Interviewer: The target is a DUF2282 domain-containing protein from Gammaproteobacteria.

Its sequence is: MNLIKTAAAATLLIVSAGSFAAKPTSIVFKGNSETADGTPFAEYTVKCSNGKQMPLTAWDKRRKWCVGEASAENCEKKQIKAAKEACDAA

The starting minibinder is: QSYAEIARMTQVQAGEYLENNEEIFENYLAENPEQNSEFLPDDGMTLEQLRRLIRVIRRAIRRMKRNPGVDRDDIEQAEDILEFLIDRLAELQ

Structure prediction before any mutation:
């Protein structure tokens, strides 16, 4: 059935394009915490369109968003941009 | 007072707060444009709460655009958040 094969090929091409990273679908607040020296930060989990969950950490009263668990590296000023990067690394 | 309470809310708490406090929430967002990232929905918001949040953020963005003191990067962030929420609403309907 050519239509089924065509649909399967189109689906594979979309998935196999490789240039489309997983996208954030949900950003879930986990809690507030502190580093050993008392610096406050907030922990989030980003749910991605590929089913993976990635840690996101917010610093400076949520003005700095970093990919990683308790991480202050790989940071962005904007939450959505950091979430997109977290899902790109998934 | 009320702003300090809003600043500490989880997204679930913010959704519940919005049901009766849209004007205060809109004022908070418009007057504190750097704080707009705090209110992305998790799986806990109802469809009604999400609709109210979208309405409030749209109004806040309109006010921020009319205020020359507001950083354009903060407006862009609020617009990115709005787009994310609109997509989320479409997924839930």
């Amino acid at each position: 059935m050519n239509l089924i094969k065509t649909a399967a090929a189109a689906t594979l091409l979309i998935v196999s394009a490789g240039s489309f990273a997983a996208k954030p679908t949900s950003i879930v607040f986990k809690g507030n915490s502190e580093t050993a020296d008392g610096t406050p930060f907030a922990e989030y989990t980003v749910k991605c369109s590929n089913g993976k969950q990635m840690p996101l950490t917010a610093w400076d009263k949520r003005r700095k968003w970093c990919v990683g668990e308790a991480s202050a590296e790989n940071c962005e000023k904007k939450q959505i941009k950091a979430a997109k990067e977290a899902c790109d690394a998934a | 007072q009320s702003y300090a309470e809003i600043a500490r809310m989880t997204q679930v708490q913010a959704g519940e707060y919005l049901e009766n406090n849209e004007e205060i929430f809109e004022n908070y967002l418009a007057e504190n444009p750097e704080q707009n990232s705090e209110f992305l929905p998790d799986d806990g918001m109802t469809l009604e709460q999400l609709r109210r949040l979208i309405r409030v953020i749209r109004r806040a963005i309109r006010r921020m655009k009319r205020n020359p003191g507001v950083d354009r990067d903060d407006i862009e962030q609020a617009e990115d958040i709005l787009e994310f929420l609109i997509d989320r609403l479409a997924e839930l309907q």

Designer: All structures and outcomes here are computed predictions, plausible but never measured.

Interviewer: Is the first change, Q77D, predicted to make this a weaker binder?

Designer: Yes, it is predicted to be weaker, so Q77 stays. This helix 5 glutamine rests against target K78, and with aspartate no reliable binding pose emerges. Perhaps the shorter side chain loses reach, despite its complementary charge.

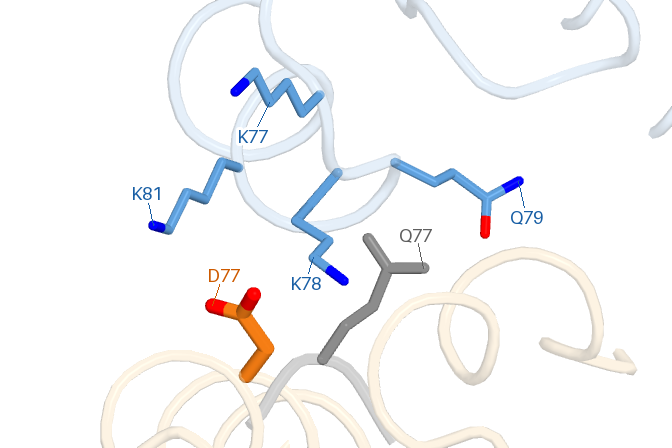
Q77D, with the old side chain gray, the new one orange, and target K77, K78, Q79 and K81 blue. Only one of the repeated predictions is pictured each time, with dashes for its possible hydrogen bonds; the text goes by what most predictions agree on, which may be fewer bonds.

Interviewer: Does E38N+I81Q strengthen or weaken the predicted complex?

Designer: Strengthens it, in the model, and both changes carry forward. In helix 3, N38 trades a salt bridge with target R62 for packing against target F29 and a hydrogen bond to Y44. In helix 5, Q81 hydrogen-bonds to target Q79, where isoleucine touched I80. The binder shifts, losing some contacts while its Q11 and P41 gain hydrogen bonds, so neither change earns sole credit.

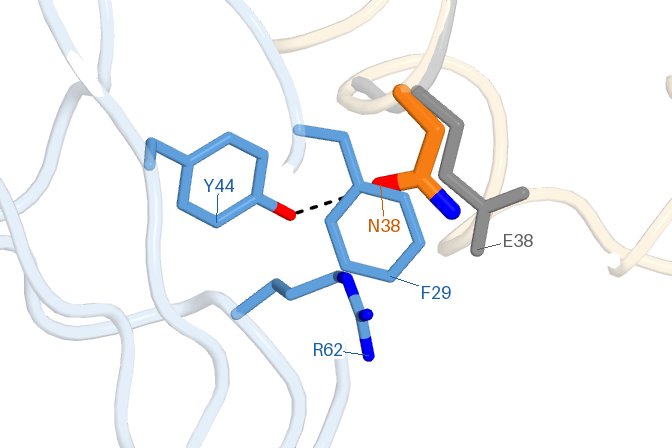
E38N near target F29, Y44 and R62, with the old binder laid onto the new pose.

Interviewer: Relative to the best design so far, would L40Y+D80H+E91R be expected to raise or lower binding?

Designer: Lower it sharply, most likely, so it is dropped. Loop residue L40 touches target I27, while D80 and E91 in helix 5 pair with target K78 and K23. The variant has no dependable pose, possibly because those lysines lose their acidic partners.

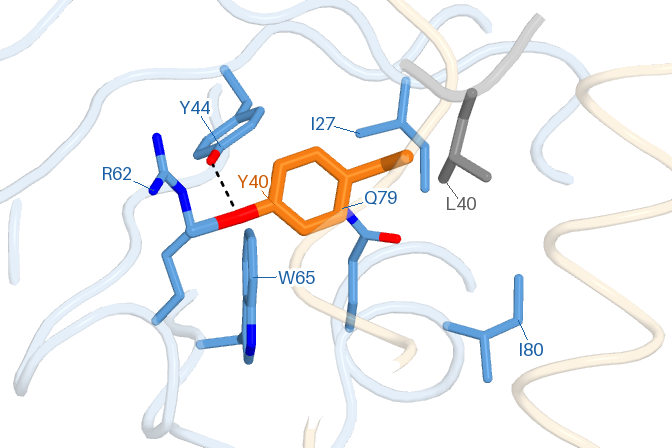
L40Y near target I27, Y44, W65 and Q79.

Interviewer: Might Q11F+R88T make a weaker binder in the model?

Designer: Yes, weaker by prediction, and neither stays. Q11 in helix 2 hydrogen-bonds to the backbone of target I27 and F29, which a phenylalanine side chain cannot do. In helix 5, T88 only grazes target T25, where arginine packed.

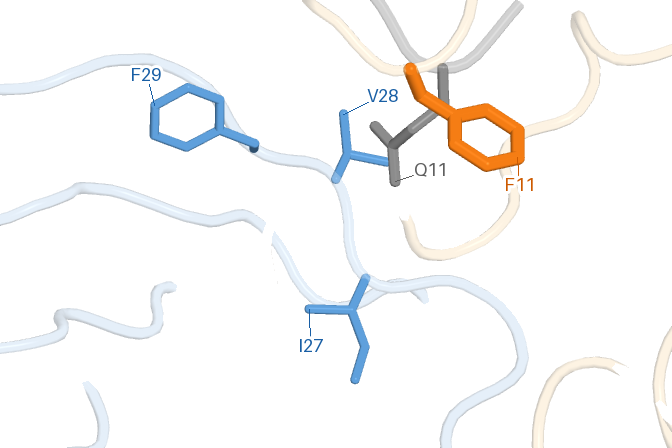
Q11F near target I27, V28 and F29.

Interviewer: Does D74N+F84Q strengthen or weaken the computed complex?

Designer: Weakens it greatly in the model, leaving no convincing pose, so both are discarded. In helix 5, D74 pairs with target R63, and F84 covers target P24, T25 and I80. Losing either the charge or the aromatic surface could be responsible.

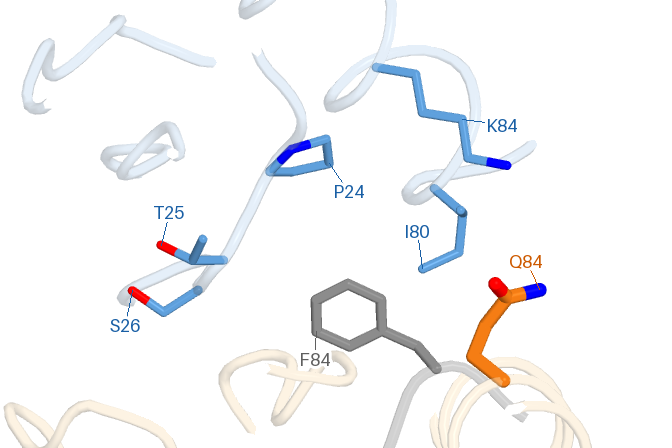
F84Q near target P24, T25, S26 and I80.

Interviewer: Would D87E be expected to raise or lower binding?

Designer: Raise it, most likely by a lot, and it joins the best design so far. Neither acid at this helix 5 position touches the target consistently, so the contacts don't explain the gain.

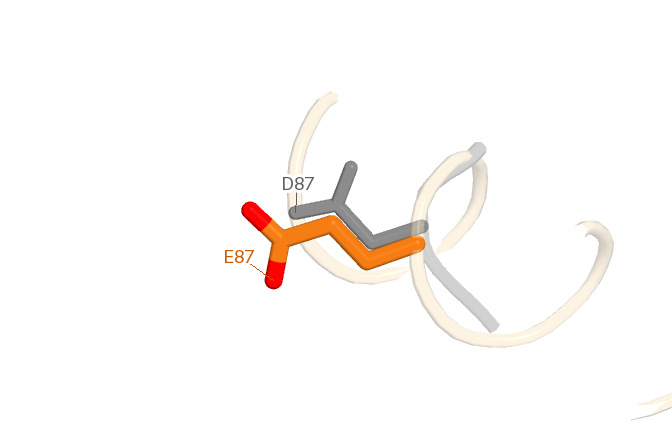
D87E, with no target residue close enough to draw.

Interviewer: I wonder whether N27D+N38G+P41Y weakens predicted binding.

Designer: Yes, the predicted loss is large, and none is kept. Glycine gives up N38's packing against target F29 and its hydrogen bonds, which now reach both Y44 and R62. The backbone of loop residue 41 switches from target S26 to I27, and binder position 27 has no lasting contact either way.

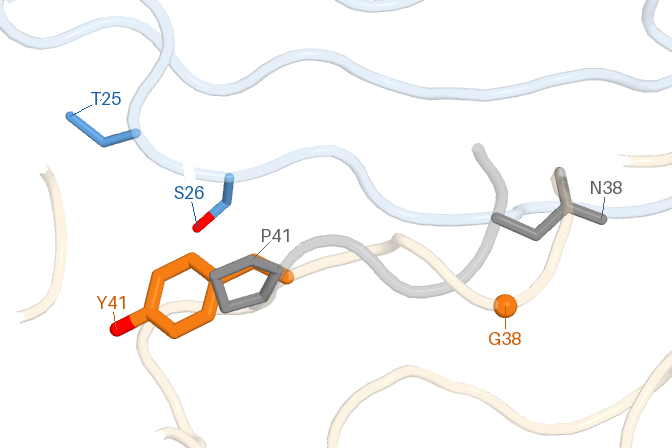
N38G+P41Y near target T25 and S26, with the old binder overlaid on the new pose.

Interviewer: Does Q11M+D42E strengthen or weaken the modelled complex?

Designer: Weakens it severely, by prediction, so both are dropped. Methionine loses Q11's hydrogen bonds to the target backbone. In the loop, E42 keeps the charge but loses D42's salt bridge to target K47, suggesting that length matters too.

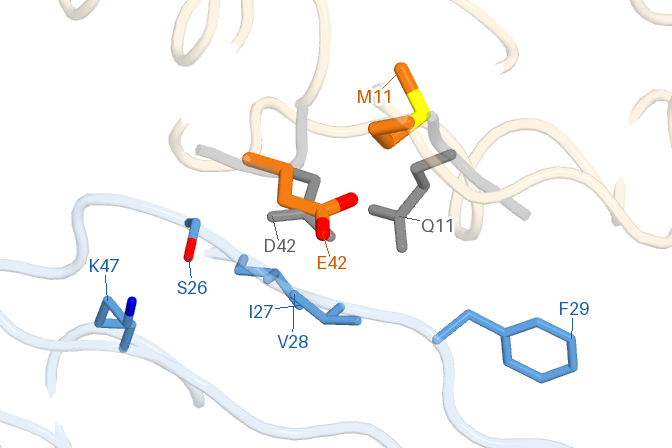
Q11M+D42E near target I27, V28, F29 and K47.

Interviewer: Would S37A be expected to raise or lower binding?

Designer: Neither; predicted binding is about the same, so S37 stays. In helix 3, alanine still touches target W65 and adds Y44. The hydrogen bond to target Q79 comes from the backbone, which may make serine's hydroxyl dispensable.

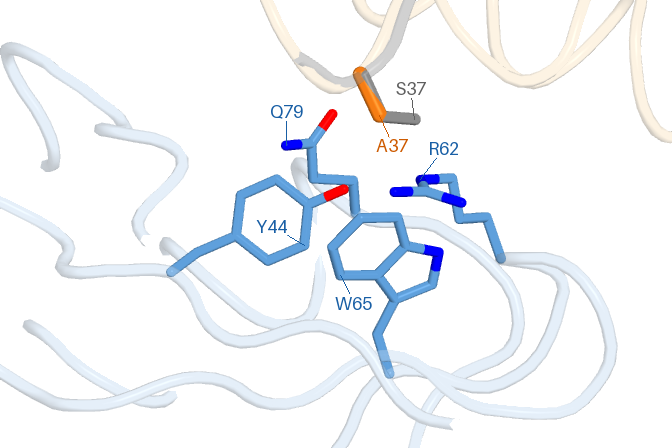
S37A near target Y44, R62, W65 and Q79.

Interviewer: Can you tell me if N38F is predicted to make a weaker binder?

Designer: Yes, much weaker in the model, so N38 remains. The ring lies against target Y44 but loses the F29 contact and the hydrogen bonds to Y44 and R62. Hydrophobic bulk seems a poor substitute for the small amide.

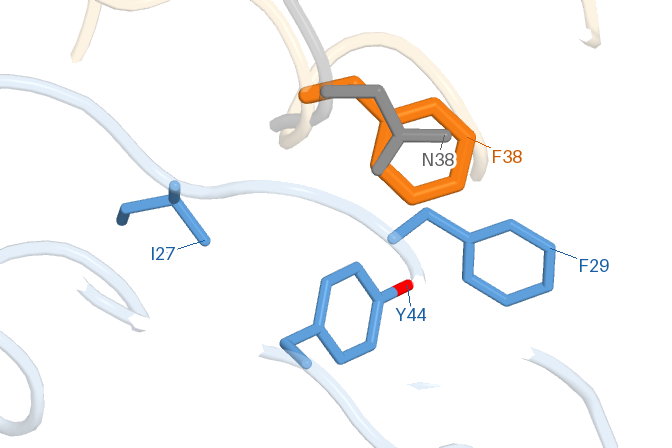
N38F near target I27, F29 and Y44, with the old binder overlaid on the new pose.

Interviewer: Does N38F+D42I+F84M strengthen or weaken the modelled complex?

Designer: It is predicted to weaken it greatly, and is set aside. No trustworthy pose appears. The binder loses N38's amide, D42's charge facing target K47 and F84's ring together, so their effects can't be separated.

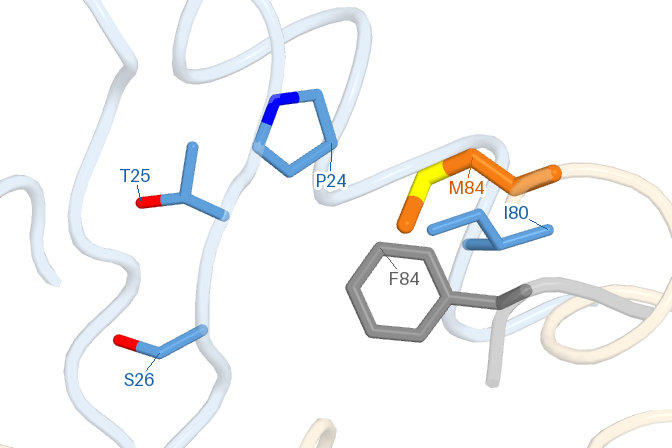
F84M near target P24, T25, S26 and I80.

Interviewer: Is N38F+D71S predicted to raise or lower binding?

Designer: Lower it steeply, most likely, so neither is kept. F38 merely brushes target R62, and serine removes loop residue D71's salt bridge with target R63. Since N38F alone is so costly, D71S's share is unclear.

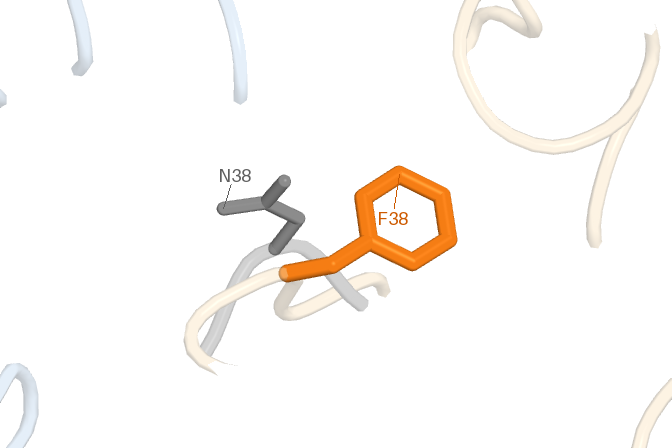
N38F, with the old binder overlaid on the new pose and no target residue close enough to draw.

Interviewer: Is the binder predicted to be weaker with N38R+D74Y+R88Y?

Designer: Yes, it is expected to be, and this step is dropped. R38 still touches target F29 but lacks asparagine's hydrogen bonds. Y74 exchanges the salt bridge with target R63 for packing and a hydrogen bond to the target's K61 backbone. Y88 hardly reaches target T25, whose backbone the arginine bonded.

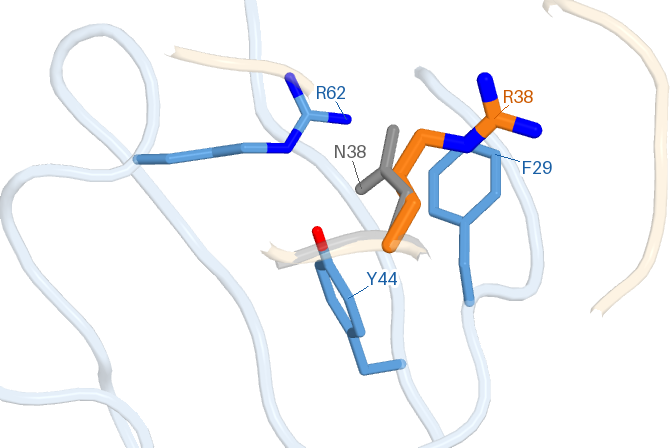
N38R near target F29, Y44 and R62.

Interviewer: Does Q35M strengthen or weaken the computed complex?

Designer: Strengthens it, by prediction, and M35 carries forward. In helix 3, glutamine only skims target R62, whereas methionine settles against it. A flexible nonpolar side chain plausibly suits arginine's hydrocarbon stem, though contacts also shift around binder Q11, D42 and D43.

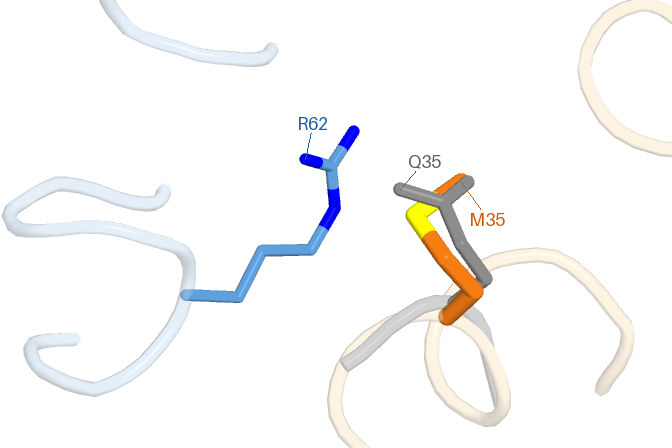
Q35M beside target R62.

Interviewer: Against the best design so far, would Q11L+D73Q+Q77L be expected to raise or lower binding?

Designer: Lower it greatly, most likely, with no reliable pose, so none stays. The leucines can't supply Q11's hydrogen bond to target I27 or Q77's to target R62, W65 and Q79. D73Q, in helix 5, also removes the charge pairing with target K77.

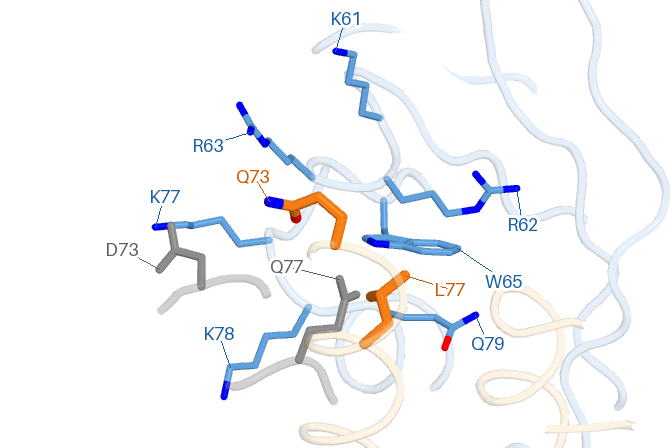
D73Q+Q77L near target R62, W65, K77 and Q79.

Interviewer: Might Q11K+M35Q+P41Y make a weaker binder, by prediction?

Designer: Yes, far weaker in the model, and all are discarded. K11 loses the hydrogen bond to target I27, and Q35 gives up the packing against target R62. Y41 adds a backbone bond to target I27, but neighboring D42 loses its links to target S26 and K47.

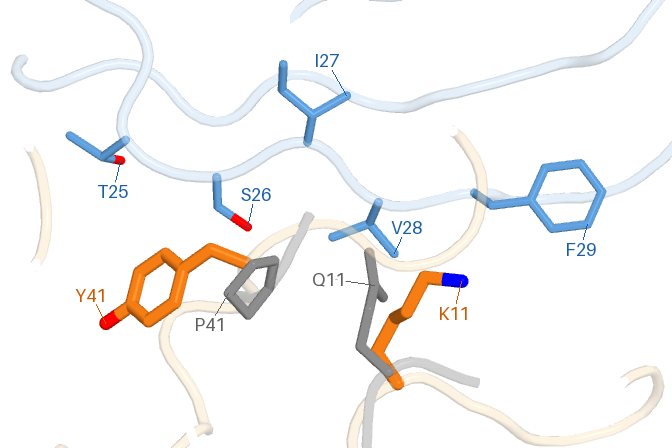
Q11K+P41Y near target S26, I27, V28 and F29.

Interviewer: Does N38E strengthen or weaken the modelled complex?

Designer: Weakens it sharply, by prediction, so N38 stays. Restoring glutamate recovers the salt bridge with target R62 but abandons target F29 and Y44. Engaging that aromatic patch along with the arginine appears more valuable than pairing charges.

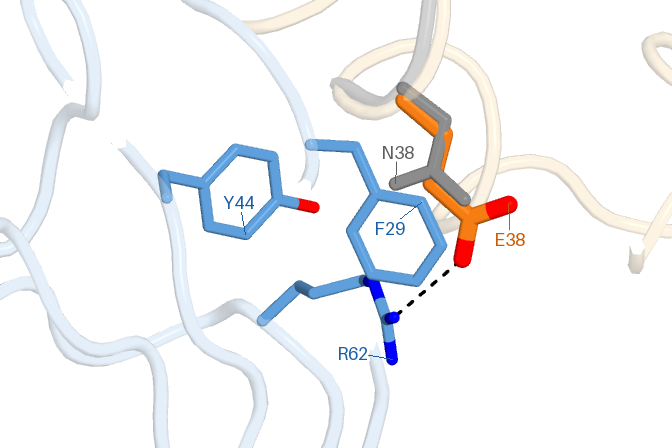
N38E near target F29, Y44 and R62.

Interviewer: Is S37A+P41T+R72E predicted to raise or lower binding?

Designer: Raise it, most likely, and all three carry forward. T41 hydrogen-bonds to target S26 and rests on V28, where proline offered only a backbone bond. A37 keeps serine's contacts, and position 72 in helix 5 has no stable contact either way. Binder D43 and D80 gain salt bridges, while Q11 lets go. Threonine is a plausible contributor, but isn't isolated here.

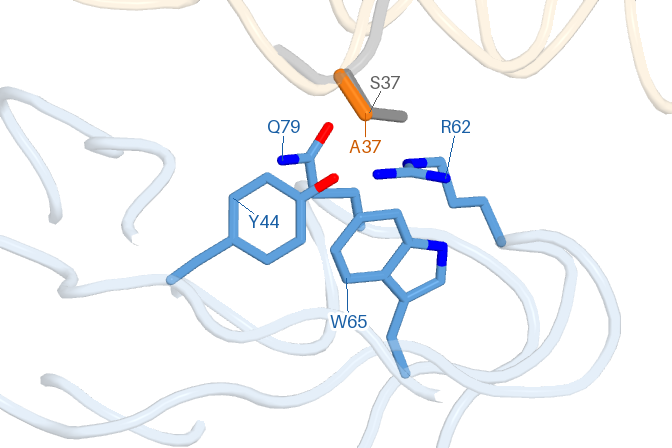
S37A near target Y44, R62, W65 and Q79.

Interviewer: Is R88H expected to make this a weaker binder?

Designer: Yes, predicted binding falls, so R88 stays. Arginine lies against target T25, which histidine scarcely touches. As with threonine and tyrosine here, it may lack the flexible reach.

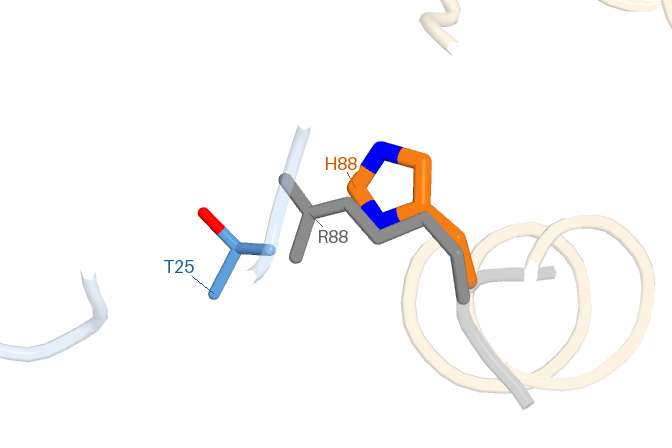
R88H beside target T25.

Interviewer: Which design is best overall?

Designer: The one carrying Q35M+S37A+E38N+P41T+R72E+I81Q+D87E. It is predicted to bind far better than the start, with a confidently modelled interface.

Its sequence is: QSYAEIARMTQVQAGEYLENNEEIFENYLAENPEMNANFLTDDGMTLEQLRRLIRVIRRAIRRMKRNPGVDEDDIEQAEDQLEFLIERLAELQ

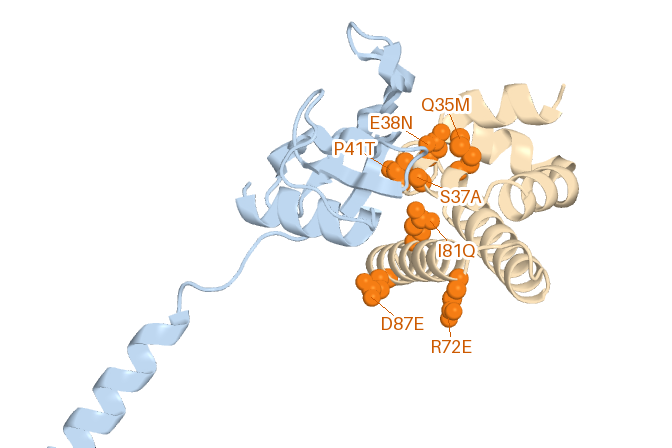
The final complex, with the target pale blue, the binder pale orange and the changed side chains as orange spheres.

Interviewer: What does this target want from a binder?

Designer: The predictions most clearly favor a small amide at binder position 38, meeting target F29, Y44 and R62. Nearby, they favor methionine at 35 against target R62 and accept serine or alanine at 37 against target W65. In the loop, L40 and T41 lie along target S26 to V28.

On helix 5, the favored design has glutamines at 77 and 81 bonding to target W65 and Q79, an aromatic F84 over target P24 to I27 and I80, and a long R88 reaching target T25. Binder acids at 43, 74, 76, 80 and 91 meet target K47, R63, K78 and K23. Glutamate at 87 is strongly favored, for no visible reason.

The predictions argue against phenylalanine or glutamate at 38, aspartate at 77 and histidine at 88. Replacing F84 or neutralizing the interface acids also looks risky, though that evidence comes only from combined changes.